The target is Exosporium protein C from Paenibacillaceae.

Target sequence: MAVLIEHVINVPTPITNGAAIDIPQTPAGQGIALVRVTIPAQYPVNRVQLDATVGLQGIAGIPRVLFRVFRDGTEIYYGLQGIETGLETFSLTSFIAADINVAPGVHDYVLSVEKLGAATQARVIGPIVFTALATA

Starting binder sequence: SAAERRLRAVFDFADAFELHYREAKRGGRDIAPILKNLIRNLVRIADPDSPEGRALAEAAAFIERNERRLEELARELEREFEGVLRVVRERRRQ

This is the structural model for those sequences.
Amino acid sequence: MAVLIEHVINVPTPITNGAAIDIPQTPAGQGIALVRVTIPAQYPVNRVQLDATVGLQGIAGIPRVLFRVFRDGTEIYYGLQGIETGLETFSLTSFIAADINVAPGVHDYVLSVEKLGAATQARVIGPIVFTALATA
Amino acid sequence: SAAERRLRAVFDFADAFELHYREAKRGGRDIAPILKNLIRNLVRIADPDSPEGRALAEAAAFIERNERRLEELARELEREFEGVLRVVRERRRQ
């Protein structure tokens, strides 16, 4: 039987016109959401499922957006989403990441964005939902 | 209110921005572009008429002033390098 350790949700306050985050050129990156998970010592065998949904807008060219998830500064997941400025200028990107047998203690998970291609431009326009579900 | 929502958004995004910056710094990554990006993005999020909005605008202005100076220096270094390349090419012809 699975044990619920913790379910954490971060939904940065949406601001019409105010949540437009320019997506920087790799490798600089920009963190956009944070969840904090505490793993009790009694559950050394565990799972942390991370879910993210991010609204994007292509501004120039054909951007490729690189999503990264870090646990305590260590990259545990990456994903690429292509967007463009024509027919597919808006994207609502969702993904699932997993972290397994996370050590006891407090851990910070950060979702970040960066773009590939120096001549392209893209933005995070919202929504942003970032969650962690820890189970054993 | 809209002002309260902007302030909350600043807090929400600032935490993620700072943690990403702090972890990048600990990992030895070049932090200058990360700091430029976070300040510029927070300026867009914050209420420009708030104390935090004015502080962010000052930081962005500081970046703008220094970025021009750095670009000028980079162009000078490029000119010096082209001079070196010219000398090297002259030596090859001999």

All structures and binding effects described here came from computation, not from measurement.

## Design 1: positions 9 and 44

The binder changed from A to D at position 9 and from R to T at position 44. A9, in helix 1, had rested against the target's T13 and I15, while R44, in helix 2, formed a salt bridge with its D22.

Predicted affinity fell, and the starting binder remained the template. No reliable pose emerged. A charge beside greasy I15 or the loss of the salt bridge could have been responsible.

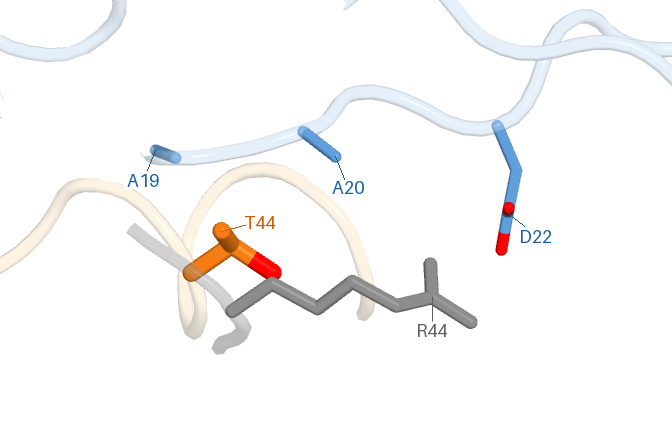
R to T at position 44 near target A19, A20 and D22, with the old side chain gray, the new one orange and target residues blue. Here and below, any dashes link polar atoms that lie close in one sampled model; a bond that most other predictions lack is treated as absent in the text.

## Design 2: positions 23 and 43

E became M at position 23, and V became L at position 43. E23 had touched the target's D72 and G73, hydrogen bonding to the G73 backbone; V43 had no consistent contact.

The modelled interface improved, making this the template. M23 gave up the hydrogen bond but extended to the target's D108 and V110, while L43 still had no steady partner. The binder's R29 also gained hydrogen bonds to the backbone of target P27 and A28. Removing an acid from an acidic neighbourhood may have helped, though neither change was tested alone here.

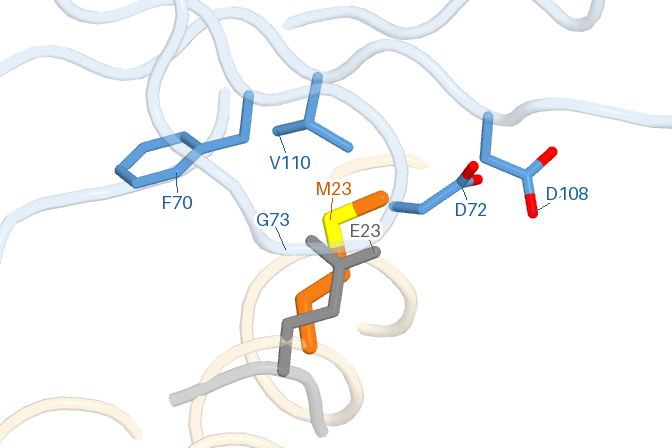
E to M at position 23, with target F70, D72, G73, D108 and V110.

## Design 3: positions 15 and 33

This design changed D to Y at position 15 and P to V at position 33. D15 had only grazed the target's L34, and P33 lay against its A28.

The pair was expected to reduce affinity sharply and was dropped. The binder could not be placed with confidence. Tyrosine may have been too bulky, or proline may have been shaping the start of helix 2.

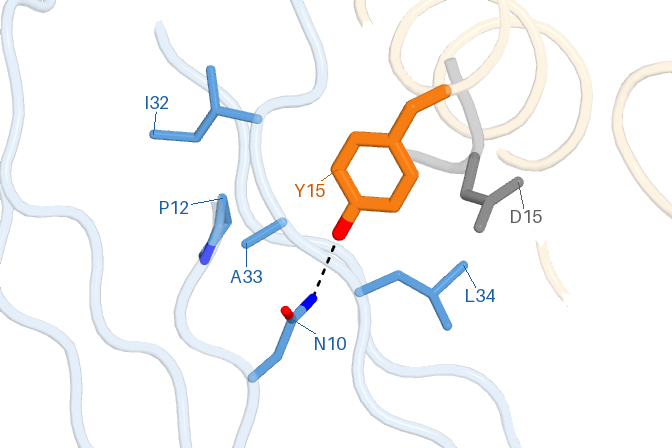
D to Y at position 15, with target P12, I32, A33 and L34.

## Design 4: position 45

The only change was I to Y at position 45, where the isoleucine had packed against the target's I15.

Predicted affinity dropped steeply, so the template kept I45. The prediction settled on no convincing arrangement. A large ring with a polar tip probably fitted poorly where a compact hydrocarbon had been.

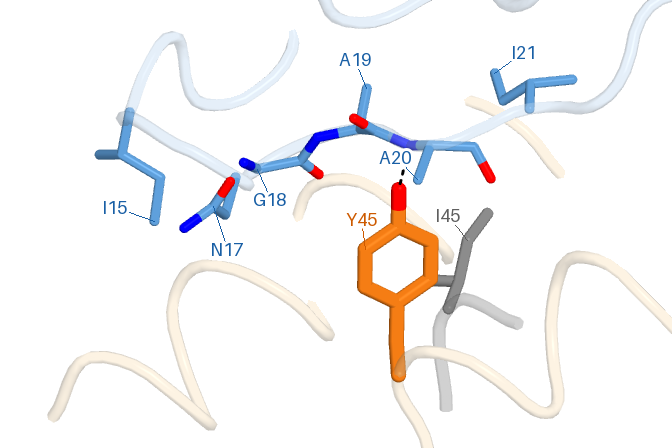
I to Y at position 45, with target I15, A19, A20 and I21.

## Design 5: positions 5 and 45

R changed to M at position 5, and I to E at position 45. R5 had brushed the target loop from T13 to T16, while I45 leaned on I15 within that loop.

The modelled interface deteriorated badly, and neither change was kept. Without a trustworthy pose the cause was uncertain, but putting a charge against the target's hydrophobic I15 was the likelier problem.

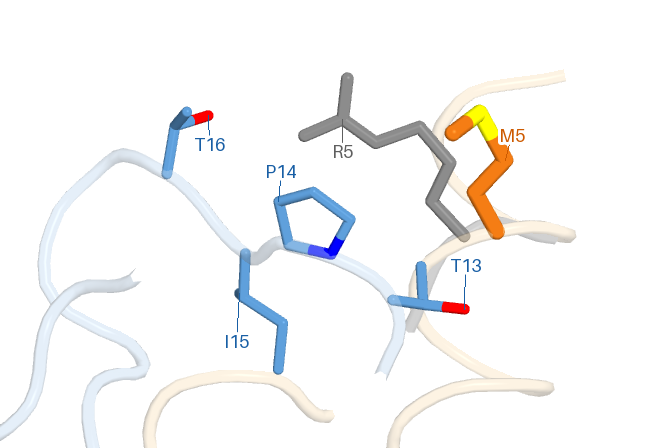
R to M at position 5, laid onto the earlier pose beside target T13, P14, I15 and T16.

## Design 6: positions 8 and 15

Helix 1 changed from R to Y at position 8 and from D to I at position 15. R8 had packed against the target's T13; D15 had minimal contact with its L34.

Predicted affinity fell heavily, leaving the template in place. The binding geometry was unresolved. Both designs that swapped D15 for a more hydrophobic residue had fared poorly, which its faint contact did not explain, although each carried another change.

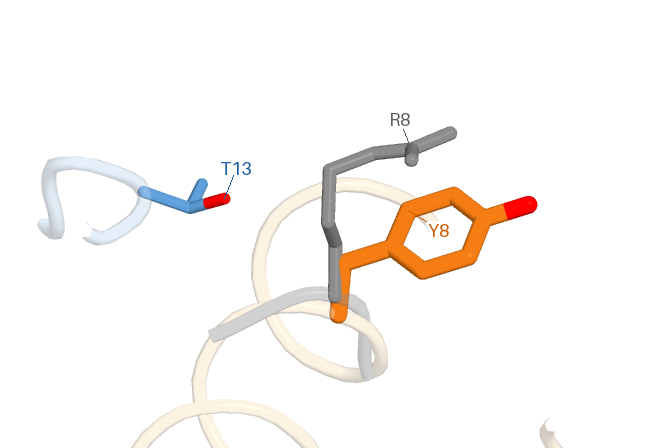
R to Y at position 8, overlaid on the earlier pose next to target T13.

## Design 7: positions 13 and 17

F became Y at position 13, and F became M at position 17. F13 had sat against the target's P12, I21 and I128, and F17 against its I21, Q30 and G31.

Together they were expected to enhance affinity greatly, and this became the template. Y13 preserved the ring's packing, while M17 touched only Q30. The binder's H20, N37 and L38 lost hydrogen bonds to the target, so the contacts did not explain the gain. Flexible methionine may have eased crowding, but the credit belonged to the pair.

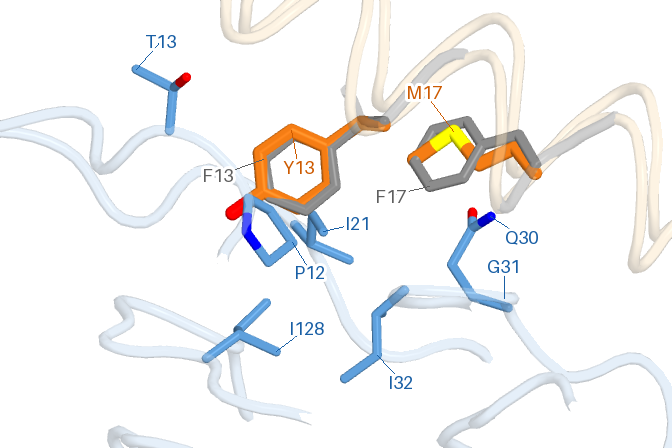
F to Y at position 13 and F to M at position 17, with target P12, I21, Q30, G31 and I128.

## Design 8: position 5

Next came R to Y at position 5. In the template, R5 hydrogen bonded to the backbone of the target's P14.

Predicted affinity held steady, and R5 stayed. Y5 kept a bond to that backbone and packed against T13 and P14. The binder's Y13 gained a bond to the backbone of target T13, while R8 lost touch with that residue. These shifts may have cancelled out.

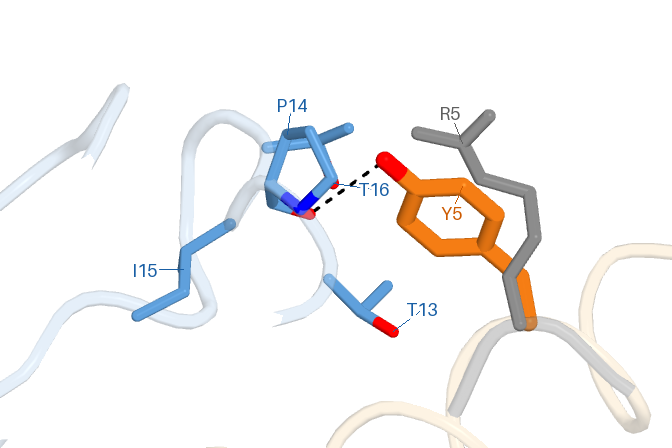
R to Y at position 5, with target T13, P14, I15 and T16.

## Design 9: position 33

P was changed to L at position 33, where the proline had rested on the target's A28.

The modelled interface deteriorated markedly, and the change was discarded. Despite its greater length, L33 hardly reached A28. Proline's rigid ring probably held this end of helix 2 in a suitable shape, which would also fit the result with valine in design 3.

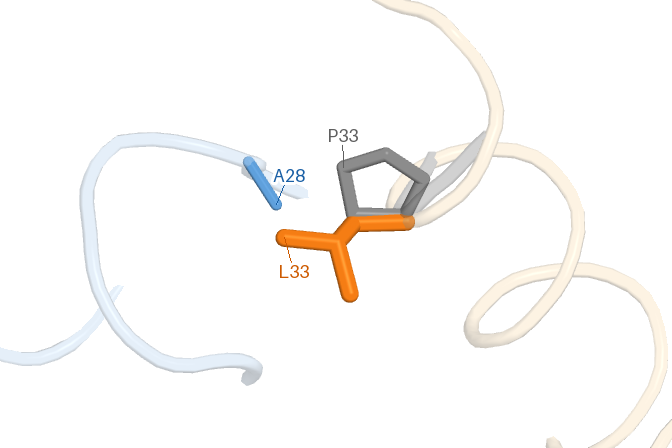
P to L at position 33, beside target A28.

## Design 10: position 8

R was shortened to A at position 8. The arginine had lain against the target's T13.

The change was expected to leave affinity much the same and was not adopted. A8 still touched T13, suggesting that arginine's long, charged end added little.

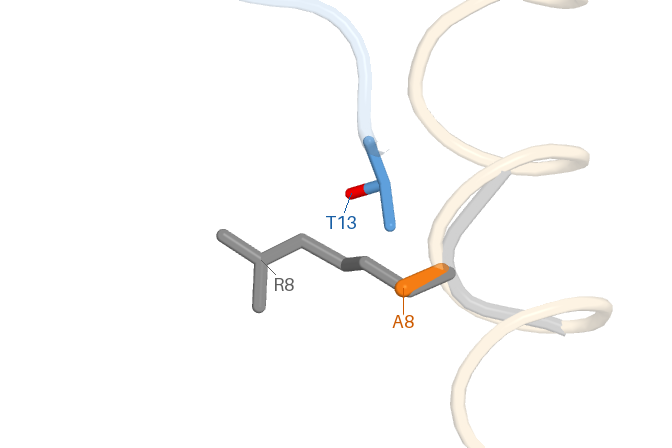
R to A at position 8, beside target T13.

## Design 11: positions 19 and 41

The changes were L to F at position 19 and N to R at position 41. L19 had packed on the target's L34, D108 and V110. N41 had touched its I21 and D22, hydrogen bonding to Q30 and the D22 backbone.

Predicted affinity plunged, and the template stood. No dependable complex was modelled. Either larger side chain might have crowded the interface, and arginine was unlikely to reproduce asparagine's short-reach bonds.

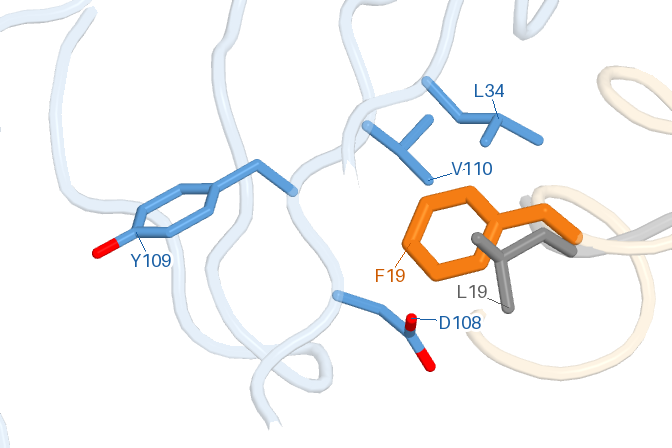
L to F at position 19, placed on the earlier pose with target L34, D108, Y109 and V110.

## Design 12: position 23

M went back to E at position 23. M23 had spanned the target's D72, G73, D108 and V110.

The modelled interface was about as good as before, and M23 was retained. E23 regained its bond to the G73 backbone but lost the V110 contact and sat near negatively charged D108. The trade appeared even, casting doubt on methionine as the sole source of the gain in design 2.

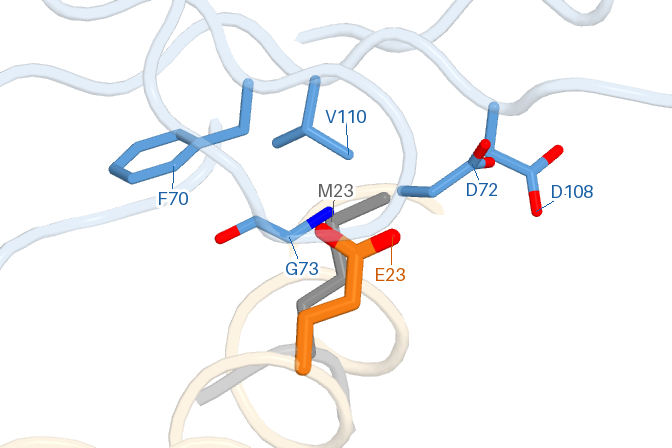
M to E at position 23, with target F70, D72, G73, D108 and V110.

## Design 13: positions 13 and 19

Y changed to D at position 13, and L to V at position 19. Y13 had covered the target's P12, I21 and I128, while L19 met its L34, D108 and V110.

A large fall in predicted affinity ruled the pair out. The binder's placement was uncertain. Both changes removed hydrophobic bulk, and aspartate probably suited the nonpolar patch especially poorly.

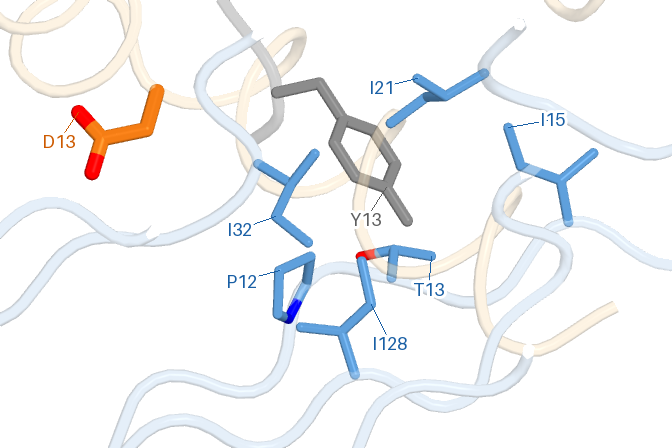
Y to D at position 13, superimposed on the earlier pose with target P12, I21, I32 and I128.

## Design 14: positions 41 and 45

Helix 2 changed from N to P at position 41 and from I to L at position 45. N41 had hydrogen bonded to the target's D22 and Q30, and I45 had touched its I15.

These changes were expected to reduce affinity severely and went no further. No credible pose was found. Proline cannot make those side-chain bonds and tends to kink a helix, so it was the stronger suspect, though leucine was not cleared.

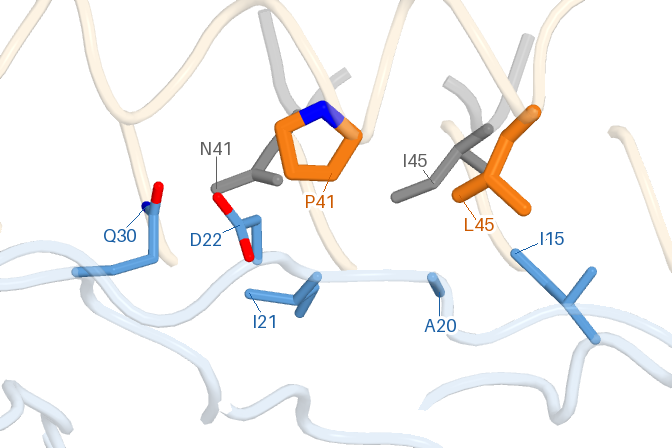
N to P at position 41 and I to L at position 45, with target I15, I21, D22 and Q30.

## Design 15: positions 8 and 19

R became N at position 8, and L became F at position 19. R8 had contacted the target's T13, and L19 its L34, D108 and V110.

The modelled interface deteriorated greatly, so both changes were set aside. N8 still met T13, but F19 lay against G73 and V110, away from L34 and D108. The binder's H20 lost packing with target G31 and V110, and M23 with D72. Since position 8 had tolerated alanine, the ring at 19 was the more plausible cause.

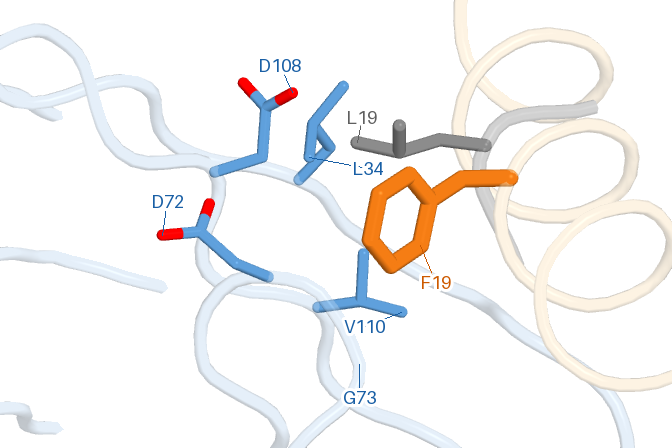
L to F at position 19, with target L34, G73, D108 and V110.

## Design 16: position 34

I was exchanged for L at position 34, where isoleucine had packed against the target's A28.

Predicted affinity fell a long way, and I34 stayed. L34 of the binder only skimmed target A28 and G29. The binder's R29 lost its bonds to target P27 and A28, and M17 left Q30, although H20 and N37 gained hydrogen bonds. Isoleucine's branching close to the backbone probably suited this loop better.

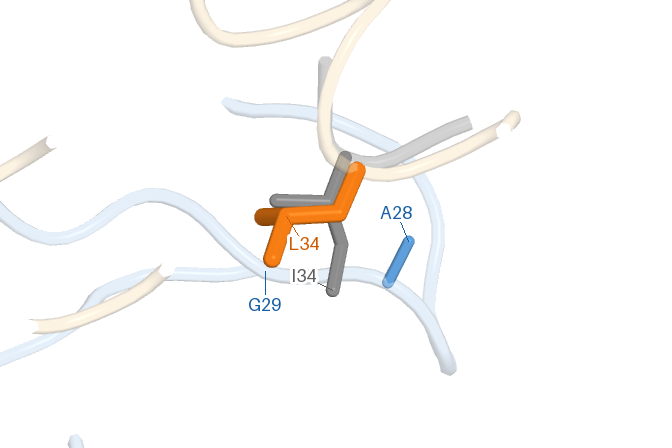
I to L at position 34, with target A28 and G29.

## Design 17: positions 13 and 44

This design changed Y to V at position 13 and R to M at position 44. Y13 had packed on the target's P12, I21 and I128, while R44 sat near its positively charged R123.

The pair was expected to reduce affinity and was not carried forward. V13 reached only P12, M44 touched A20, and the binder's P33 lost contact with target A28. Valine was probably too small for the patch the ring had covered.

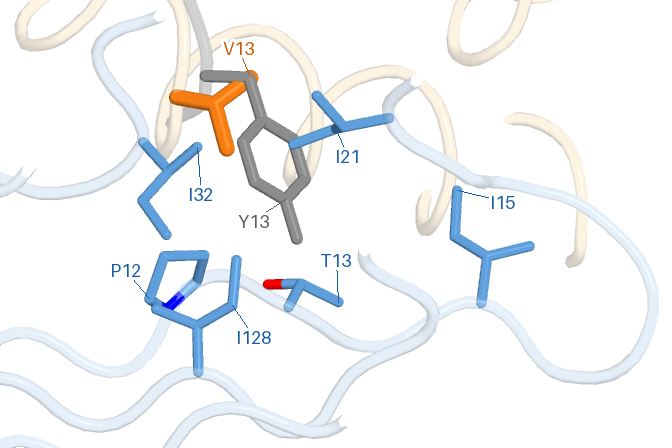
Y to V at position 13, with target P12, I21, I32 and I128.

## Design 18: position 38

L changed to N at position 38. The leucine had made only glancing contact with the target's Q30.

Predicted affinity rose, and this became the template. N38 hydrogen bonded to Q30, while the binder's H20 and N37 regained bonds to the backbone of target G31 and G29. Those backbone bonds had also appeared in design 16, so pairing an amide with Q30 was the more persuasive explanation.

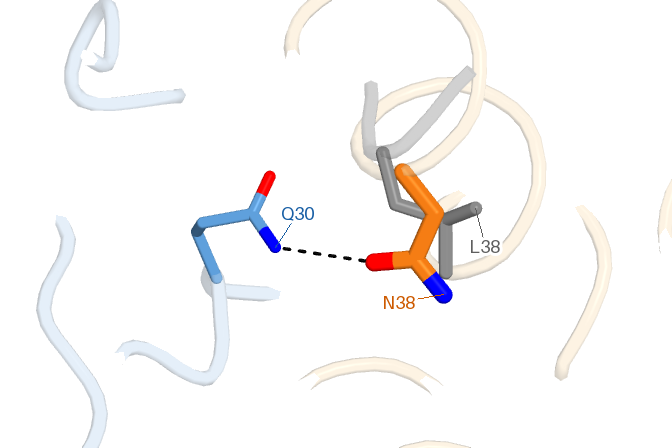
L to N at position 38, beside target Q30.

## Design 19: position 44

R became N at position 44. R44 had packed on the target's D22 and hydrogen bonded to its A20 backbone, close to the like charge of R123.

Predicted affinity was essentially unchanged, and R44 stayed. N44 made only light contact with A19 and A20. Relief from repulsion may have offset the lost interactions.

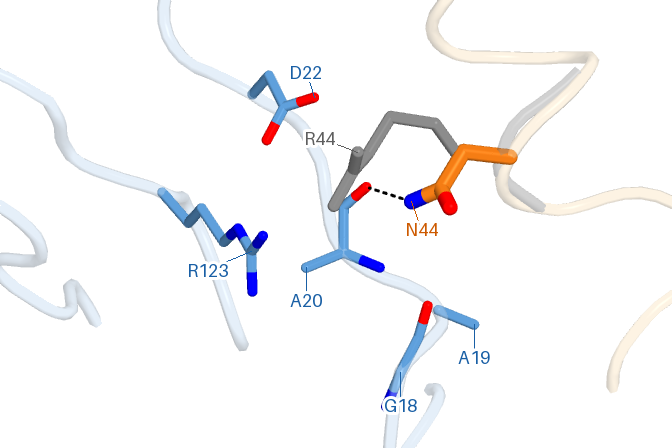
R to N at position 44, with target A19, A20, D22 and R123.

## What the target wants

Design 18 was the best overall, with a confidently modelled interface and much higher predicted affinity than the start. It carried Y13, M17, M23, N38 and L43.

Final binder sequence: SAAERRLRAVFDYADAMELHYRMAKRGGRDIAPILKNNIRNLLRIADPDSPEGRALAEAAAFIERNERRLEELARELEREFEGVLRVVRERRRQ

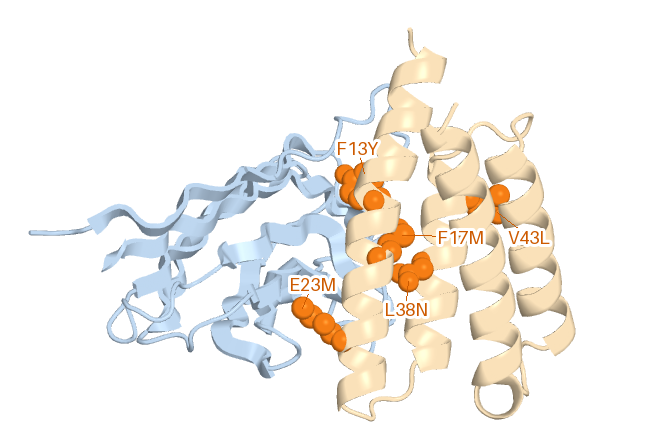
The final complex, with the target pale blue, the binder pale orange and side chains that differ from the start as orange spheres.

On helix 1, the predictions favored an aromatic ring at position 13 over the target's P12, I21, I32 and I128, with tyrosine best when accompanied by M17. They favored leucine at 19 against the target's L34 and V110, though its alternatives were tried only in pairs. The binder's D12 and H20 supplied hydrogen bonds to target T13 and G31 but were never varied.

On helix 2, they favored P33 and I34 against the target's A28, asparagines at 38 and 41 to bond with its Q30, and I45 against its I15 and I21. Positions 5, 8, 23 and 44 each accepted a very different residue with little predicted effect.

The predictions argued most directly against leucine at 33 or 34 and tyrosine at 45. Paired changes also cautioned against acids at 9, 13 or 45, hydrophobic replacements for D15, a smaller residue at 13, resizing L19 and replacing N41.